Q: Charged side chains, hydrophobic patches and exposed loop backbone lie side by side on the human mitochondrial mRNA pseudouridine synthase RPUSD3. How can a nanobody cover such a site while giving partners to the polar groups it buries?

The target is: LGVRPVPEDAGFGTEARHQRQPRGSCQRSGPLGDQPFAGLLPKNLSREELVDALRAAVVDRKGPLVTLNKPQGLPVTGKPGELTLFSVLPELSQSLGLREQELQVVRASGKESSGLVLLSSCPQTASRLQKYFTHARRAQRPTATYCAVTDGIPAASEGKIQAALKLEHIDGVNLTVPVKAPSRKDILEGVKKTLSHFRVVATGSGCALVQLQPLTVFSSQLQVHMVLQLCPVLGDHMYSARVGTVLGQRFLLPAENNKPQRQVLDEALLRRLHLTPSQAAQLPLHLHLHRLLLPGTRARDTPVELLAPLPPYFSRTLQCLGLRLQ

The starting nanobody is: EVQLVESGGGLVKPGGSLRLSCAASGFTFSNYAAAWFRQAPGKEREFVSAISWEGSTYYADSVKGRFTISRDNAKNSLYLQMNSLRAEDTAVYYCAATPGYEDFYSSHEYDYWGQGTLVTVSS

Modelled complex:
């Protein structure tokens, strides 16, 4: 993967045209084709195996910066004792030859998503990049672009999604819940206004390939934003049930009445994806942090672009649905 | 008015202990993740420890095994027990809170900050 300078305010950059996907059928390859979700972390991964997987996931190293393509389903943080990216940073640092240097997370993809993670072995570099990202967000200048496949096509080809979100503990599960017309009291109780930009890149088979640029930080923000557009992200087993369908019309269901459940895809979509309902219940989240803009090394330099390739399961889905990044 | 007020800093000899407190008011502290950051003279602010609203704890490598973060939601308070202090722990320590839960390591993700309390570790 190469890194190229891009204009600082490029928004939904054009470098995606350089990512070529192999032509191929999304058909099953016979009995072994029961594994359509290539590129996922194995279950029951040991600590040492996780460190090895993360070492193999390094896509770039420049000075103190280490860039990973994080596998889907690896949490960045979690409970003490849980295997997470954060929990193994010391071992990863040692594995990369940085023994005396503590790796810090500068920017990461969301918990359930795949894609770019930016680490630094230099605290000064980490702090400066974190300031850069914060300044960009406050100026409504996106620096991160996610790719998503959605079940459903947004009504507009591009736009903004604004929502006030709150974390709620519902029946033993921590869920992100939209709050209508939040009051000042709601804000003090932890409701946060969120914003993302989106652009539909391609459509096919009732699905869309969507680029999403968050301008705020909140748990599961992009998944809930797409639910609010009635176009849940493919593989969203947390929030997709909030979109109901009656007589072909989609509508939002109350978040408190719709607990997480495995996403249900219609029969036509299952056929297009060559998935049984059992396989679809195991569909990975199709949300990938694909592109991240960094400041140039000097003040006059143009921003540089980091890219993480799409995971194999994501590319397979695109092929099955006839979607392309450009 | 939202406030975070740190206390408990001071001068301590290497190997000693201090307990920092952070009193929160003006917001519903139990719905927030909270953290300690520190800034030594001439250096950038760095992550020390965090605790999620559900109670999960995290530590920078440099303080693991020596520092313990805790919270008391009934008292709207955050604590940092610092043991086996070293000269490099000398810094202003800041309490911070956020309802956004993605990346607790980054100081730029925290919405509310205290004014800080000075810890000096010197023989």
């Amino acid at each position: 993967l190469g890194v190229r300078p891009v204009p600082e305010d490029a928004g939904f950059g054009t470098e995606a045209r350089h990512q070529r996907q192999p032509r191929g059928s999304c058909q099953r390859s016979g009995p072994l084709g029961d594994q359509p979700f290539a590129g996922l972390l194995p279950k029951n991964l040991s600590r040492e195996e996780l460190v090895d997987a993360l070492r193999a996931a390094v896509v770039d190293r420049k000075g103190p910066l280490v860039t990973l393509n994080k596998p889907q389903g690896l949490p960045v943080t979690g409970k003490p004792g849980e295997l997470t990216l954060f929990s193994v940073l010391p071992e990863l640092s040692q594995s990369l030859g940085l023994r005396e240097q503590e790796l810090q997370v500068v920017r990461a993809s969301g918990k359930e998503s795949s894609g770019l993670v930016l680490l630094s072995s230099c605290p000064q570099t980490a702090s400066r990049l974190q300031k850069y990202f914060t300044h960009a967000r406050r100026a409504q200048r996106p620096t991160a672009t996610y790719c998503a496949v959605t079940d459903g096509i947004p009504a507009a080809s591009e736009g903004k999604i604004q929502a006030a979100l709150k974390l709620e503990h519902i029946d033993g599960v921590n869920l992100t819940v939209p709050v209508k017309a939040p009051s000042r009291k709601d804000i003090l109780e932890g409701v946060k206004k969120t914003l993302s930009h989106f652009r539909v890149v391609a459509t096919g088979s009732g699905c869309a390939l969507v680029q999403l640029q968050p301008l705020t930080v909140f748990s599961s923000q992009l998944q809930v934003h797409m639910v609010l557009q009635l176009c849940p992200v493919l593989g969203d087993h947390m929030y997709s049930a909030r979109v109901g369908t009656v007589l072909g019309q989609r509508f939002l269901l109350p978040a408190e009445n719709n607990k997480p459940q495995r996403q249900v895809l219609d029969e036509a979509l299952l056929r297009r994806l060559h998935l049984t309902p059992s396989q679809a219940a195991q569909l990975p989240l199709h949300l990938h942090l694909h592109r991240l803009l960094l400041p140039g090394t000097r003040a006059r330099d143009t921003p540089v672009e980091l890219l993480a390739p799409l995971p194999p399961y994501f590319s397979r889905t695109l092929q099955c649905l006839g979607l392309r990044l450009q | 008015e939202v406030q975070l007020v740190e206390s408990g800093g001071g001068l301590v000899k290497p190997g000693g202990s201090l307990r920092l407190s952070c009193a929160a008011s003006g917001f519903t502290f139990s719905n927030y993740a909270a953290a300690w950051f520190r800034q030594a003279p001439g250096k950038e602010r760095e992550f020390v420890s965090a605790i999620s609203w559900e109670g999960s704890t995290y530590y920078a490598d440099s303080v693991k095994g020596r520092f313990t973060i805790s919270r008391d939601n009934a008292k709207n308070s955050l604590y940092l027990q610092m043991n086996s202090l070293r000269a490099e722990d000398t810094a202003v320590y800041y309490c911070a809170a956020t309802p956004g839960y993605e990346d607790f390591y980054s100081s730029h993700e925290y919405d509310y900050w205290g004014q800080g309390t000075l810890v000096t570790v010197s023989s």

A: We can compare mutations round by round. All structures and binding outcomes here are computed, not measured. Numbering runs sequentially along each chain rather than by an antibody scheme.

Q: The first round makes A to V at position 33 in CDR1 and E to S at position 54 in CDR2. A33 has no stable contact, while E54 hydrogen-bonds to target N174. Does this variant show enhanced affinity over the start?

A: Yes, predicted affinity is enhanced, and both mutations carry forward. Neither new residue holds the target, but binder H108 and E109 gain hydrogen bonds to target R138 and T134, respectively, so the benefit may be indirect.

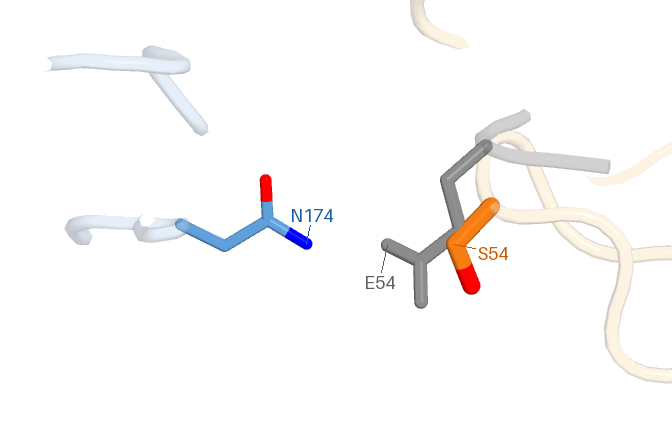
E to S at position 54 is shown near target N174, with the old side chain gray, the new one orange and target residues blue. The close-ups each come from a single predicted structure, whose polar contacts are dashed; the description keeps to bonds found in a majority of the models.

Q: What happens to binding with V to A at position 33 and Y to F at position 110 in CDR3? Neither old residue has a lasting contact.

A: It likely stays put, so the running best stands. The replacements make no lasting contact either, which suggests that these mutations matter little.

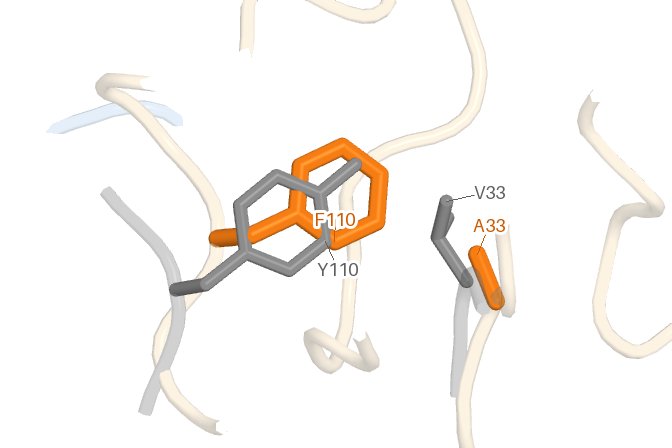
V to A at position 33 and Y to F at position 110 appear with no target residue close enough to draw.

Q: In CDR3, H108 rests against target K131 and T134 and forms a backbone hydrogen bond with R138. Tell me if H to W at position 108, with V to A at position 33, compromises binding.

A: Yes, predicted binding is compromised. W108 meets target R107, Q130, R137 and V217, but binder E109 loses its hold on target T134 and its salt bridge to R137. The larger ring may displace its neighbor.

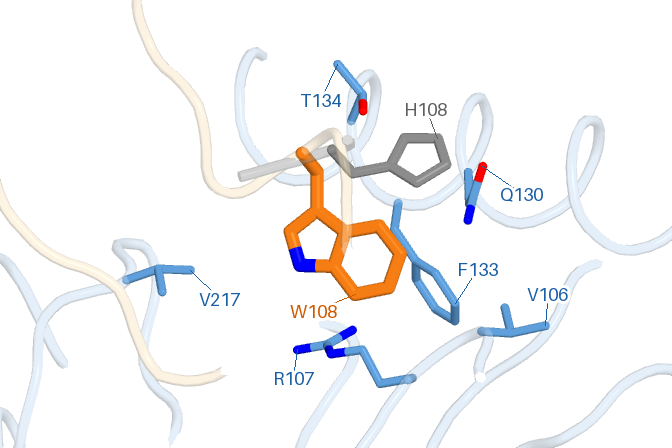
H to W at position 108 is overlaid on the new pose near target R107, Q130, T134 and V217.

Q: Framework K64 has no persistent contact. Does K to E at position 64, with V to A at position 33, render the binder less effective?

A: Yes, far less effective in the prediction. No reliable bound arrangement emerges, so contacts cannot explain why.

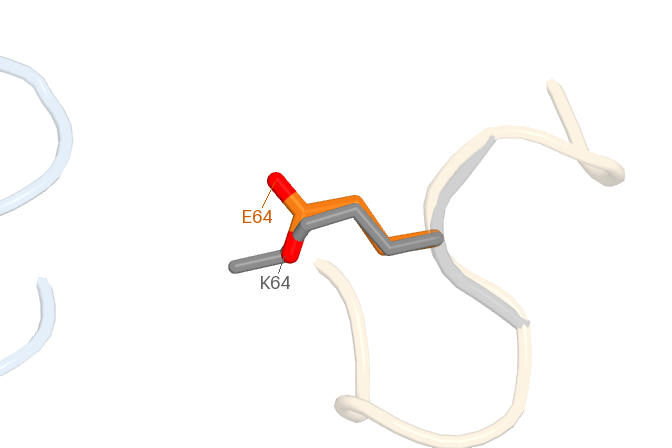
K to E at position 64 is overlaid on the new pose, with no target residue in drawing range.

Q: S107 in CDR3 also lacks a stable contact. Explain whether S to G at position 107, with V to A at position 33, gains or loses affinity.

A: It loses a great deal of predicted affinity. G107 finds no partner, binder H108 loses its bond to target R138, and binder E109 stops resting on target T134. Glycine may make the loop too flexible.

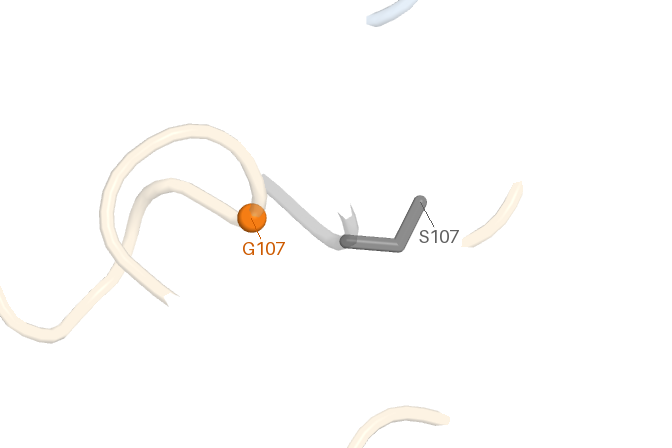
S to G at position 107 appears with no target residue near enough to draw.

Q: D103 in CDR3 only grazes target T134 and R137. Where does D to E at position 103 stand relative to the running best?

A: Ahead in predicted binding, so E103 is kept. It forms salt bridges with target R107 and R137 and lies against V217. The extra methylene probably brings the carboxylate within reach of the arginines.

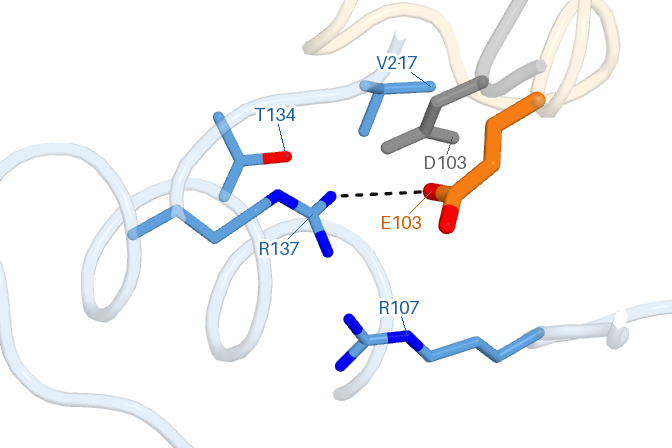
D to E at position 103 is shown with target R107, T134, R137 and V217.

Q: Now take V to A at position 33, S to R at position 54 and E to D at position 103. S54 brushes target N174, and E103 pairs with those arginines. Is affinity enhanced?

A: No, predicted affinity is greatly diminished. R54 hydrogen-bonds to target H169, but D103 holds nothing. Losing the salt bridges plausibly outweighs the new bond.

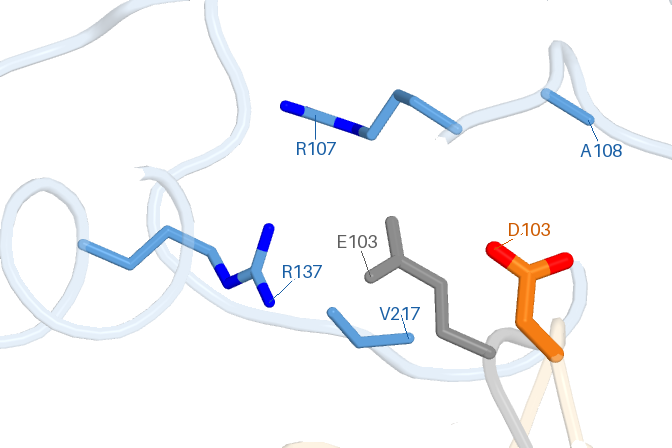
E to D at position 103 is shown with target R107, A108, R137 and V217.

Q: What happens to binding with V to A at position 33 and E to L at position 103, replacing the glutamate that touches target R107, R137 and V217?

A: It likely goes down sharply, and the binder cannot be placed with confidence. Leucine's inability to form salt bridges is a possible cause.

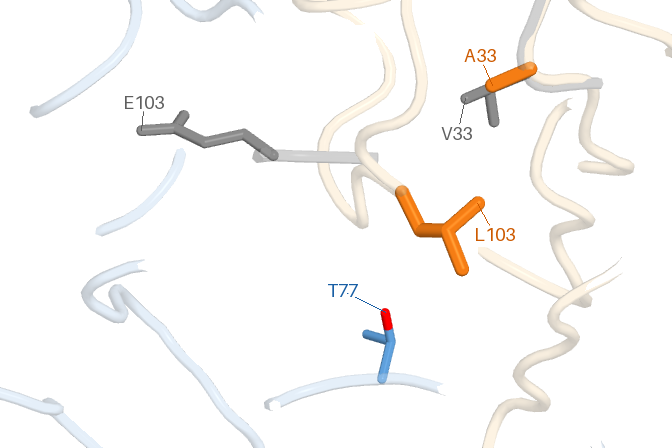
E to L at position 103 and V to A at position 33 are overlaid on the new pose, with target T77 drawn.

Q: Binder E102 in CDR3 hydrogen-bonds to target S219. Tell me if E to D at position 102, E to D at position 103 and V to A at position 33 together compromise binding.

A: Yes, modelled binding is severely compromised. D102 only skims target T77 and S219, and D103 loses the arginines. Shortening both acids may leave their partners out of reach, though the effects cannot be separated.

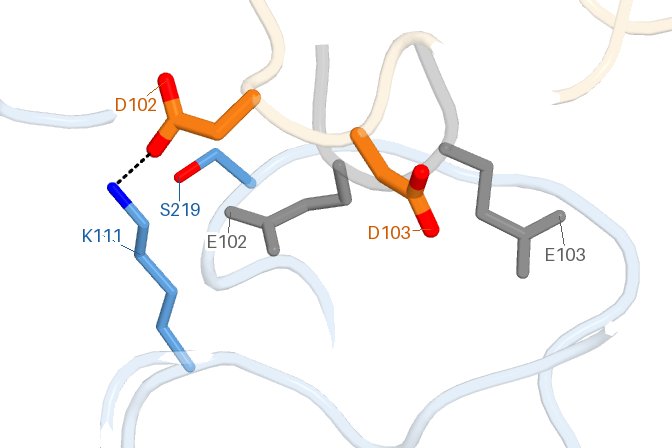
E to D at positions 102 and 103 is overlaid on the new pose near target K111 and S219.

Q: S56 in CDR2 lightly touches target G78 and K79. Does S to T at position 56, with V to A at position 33 and E to D at position 103, render the binder less effective?

A: Yes, it is predicted to be far less effective, with no trustworthy pose. Giving up E103 may contribute, but the part played by T56 is unclear.

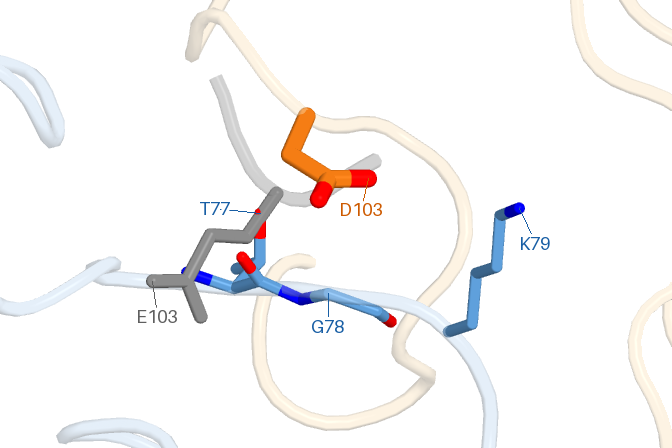
E to D at position 103 is overlaid on the new pose near target T77, G78 and K79.

Q: This round combines V to A at position 33, D to K at position 61, T to E at position 98, E to D at position 103 and S to E at position 106. Framework D61 touches target P90 and the like-charged target E102. In CDR3, T98 grazes target K192, E103 holds the arginines, and S106 touches target Q130. Does the variant gain or lose affinity?

A: It gains predicted affinity and becomes the running best. The pose shifts: E106 takes over the salt bridges to target R107 and R137, while D103 hydrogen-bonds to target V76 and T77. K61 lies against target E102, E98 only grazes target K192, and A33 stays clear. Supplying another acid for the arginines and removing a repulsion may both help.

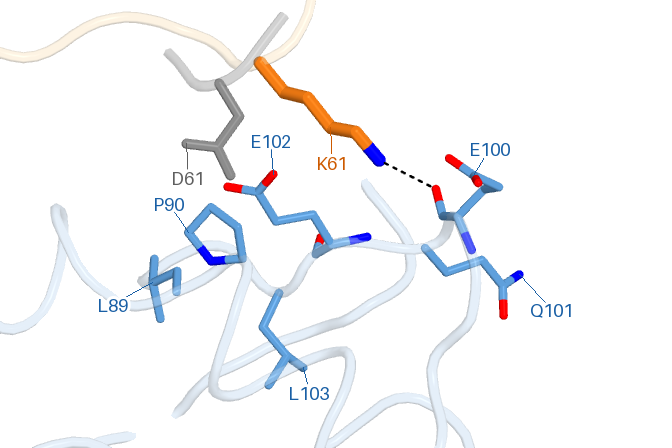
D to K at position 61 is shown with target P90, E100 and E102.

Q: Consider Y to K at position 32, S to N at position 56, E to W at position 106 and S to N at position 107. Y32 in CDR1 bonds to the target backbone at I187 and L188, S56 touches target G78, E106 holds the arginines, and S107 contacts target Q130 and R137. Where does this variant stand?

A: Far behind the running best in predicted binding. In a shifted pose, K32, N56 and N107 hydrogen-bond to target L188, G78 and Q130, respectively. W106 trades the salt bridges for packing around target F86 and V105, and binder T28 loses its backbone bond to target L188. These losses probably exceed the gains.

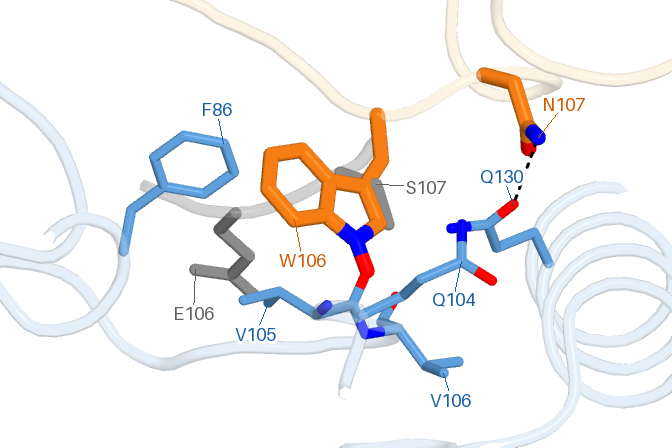
E to W at position 106 and S to N at position 107 are overlaid on the new pose near target F86, V105, V106 and Q130.

Q: Next come S to N at position 54, Y to I at position 58, P to L at position 99 and E to Q at position 106. S54 skims target K79 and N174, Y58 in CDR2 covers target T77 and F86, P99 in CDR3 meets target G190 and K192, and E106 has its salt bridges. Is affinity enhanced?

A: No, computed affinity is much diminished. I58 and L99 keep those partners, L99 adds target F218, and N54 remains marginal. Q106 replaces the salt bridges with hydrogen bonds to target V106 and T134. The pose moves, and binder F27 and T28 release target L188, so disturbing CDR1 may again be costly.

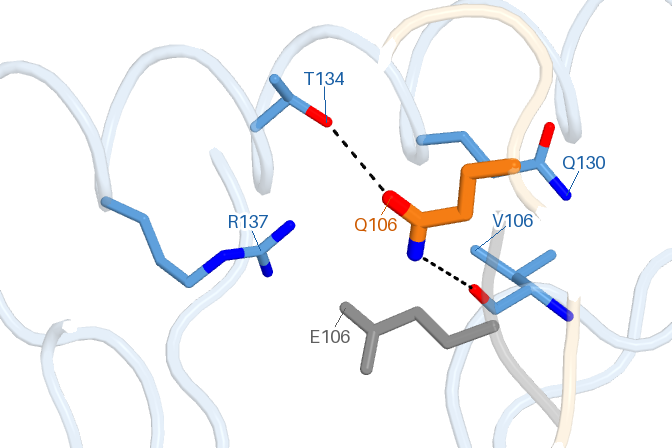
E to Q at position 106 is overlaid on the new pose near target V106, Q130, T134 and R137.

Q: What happens to binding with S to Y at position 54, K to R at position 61, Y to L at position 101 and E to D at position 106? S54 is marginal, K61 touches target E102, Y101 in CDR3 brushes target L167 and S219, and E106 pairs with the arginines.

A: It likely goes up slightly, and all these mutations are kept. The pose shifts, putting Y54 on target N174 and R61 on target P90, with L101 grazing target V217. D106 touches target Q130 but gives up the salt bridges. New packing may compensate, though no single mutation can be credited.

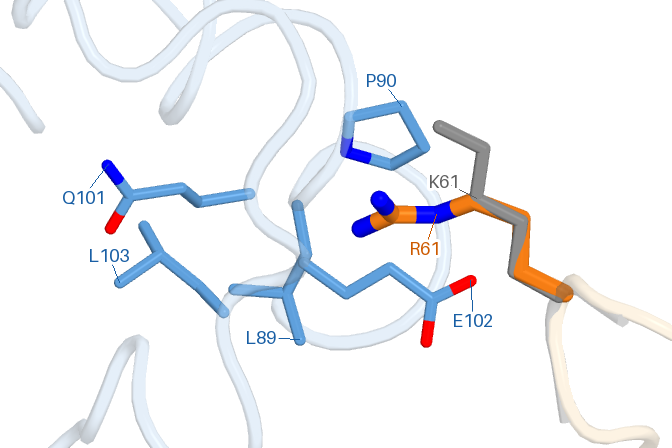
K to R at position 61 is overlaid on the new pose near target L89, P90 and E102.

Q: Binder E102 touches and hydrogen-bonds to target S219. Tell me if E to D at position 102 alone compromises binding.

A: It doesn't; it strengthens predicted binding and is carried forward. D102 keeps those contacts, and binder D103 gains a bond to the backbone of target T77. The shorter acid may seat the loop better in this pose, whereas its earlier appearance involved different neighbors and the loss of E103.

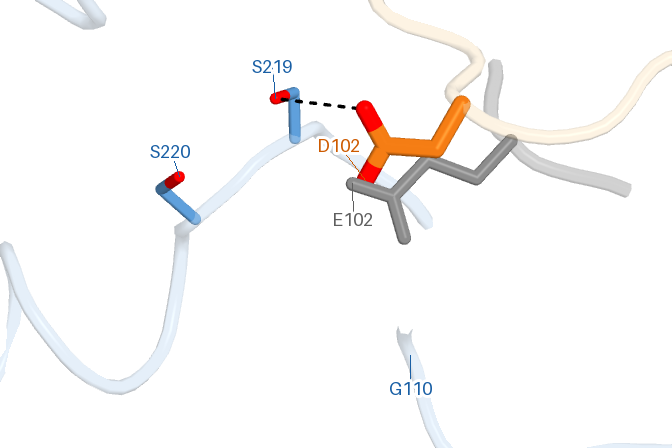
E to D at position 102 is shown with target G110, S219 and S220.

Q: S56 now just brushes target K79. Does S to D at position 56 render the binder less effective?

A: Yes, it is predicted to be less effective. D56 rests against target K79 without a salt bridge, while binder D103 loses target V76 and T77. The added charge may unsettle the fit along that target loop.

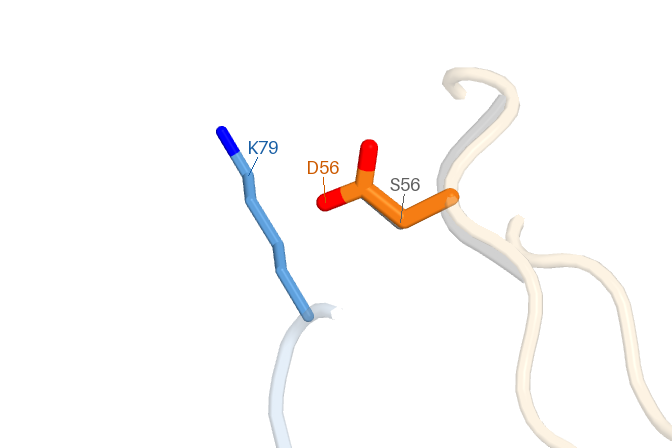
S to D at position 56 is shown with target K79.

Q: Which design is best overall?

A: The one from round fifteen, predicted to bind far better than the start, with a confidently modelled interface. It differs from the start by carrying Y54, R61, E98, L101, D102 and D106.

Its sequence is: EVQLVESGGGLVKPGGSLRLSCAASGFTFSNYAAAWFRQAPGKEREFVSAISWYGSTYYARSVKGRFTISRDNAKNSLYLQMNSLRAEDTAVYYCAAEPGLDDFYDSHEYDYWGQGTLVTVSS

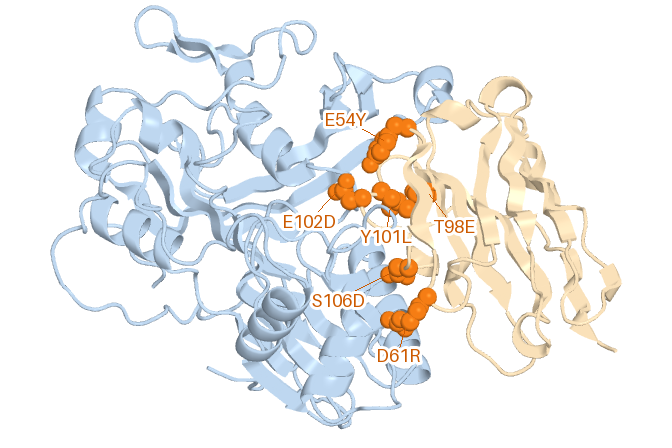
The final complex shows the target in pale blue and the binder in pale orange, with side chains that differ from the start as orange spheres.

Q: What does this target want from a binder?

A: The predictions favor an acidic CDR3 with carefully placed side chains. Binder E98 and D111 pair with target K192 and R138, while binder D102 and D103 hydrogen-bond to target S219 and T77. Glutamate at binder position 103 or 106 can reach target R107 and R137, although the best design does without those bridges.

They also favor aromatic packing around that loop: binder F27 and Y32 on target L188, W53 and Y54 around target N174, Y58 on target T77, and Y105 on target F86 and V105. Binder T28 adds a backbone bond to target L188, and a basic residue at binder position 61 complements target E102.

The predictions disfavor removing the arginines' acidic partner without compensation, pulling CDR1 off its target loop, and placing aspartate at binder position 56. Binder variants carrying E64, G107 or W108 also fall behind, though each includes a second mutation.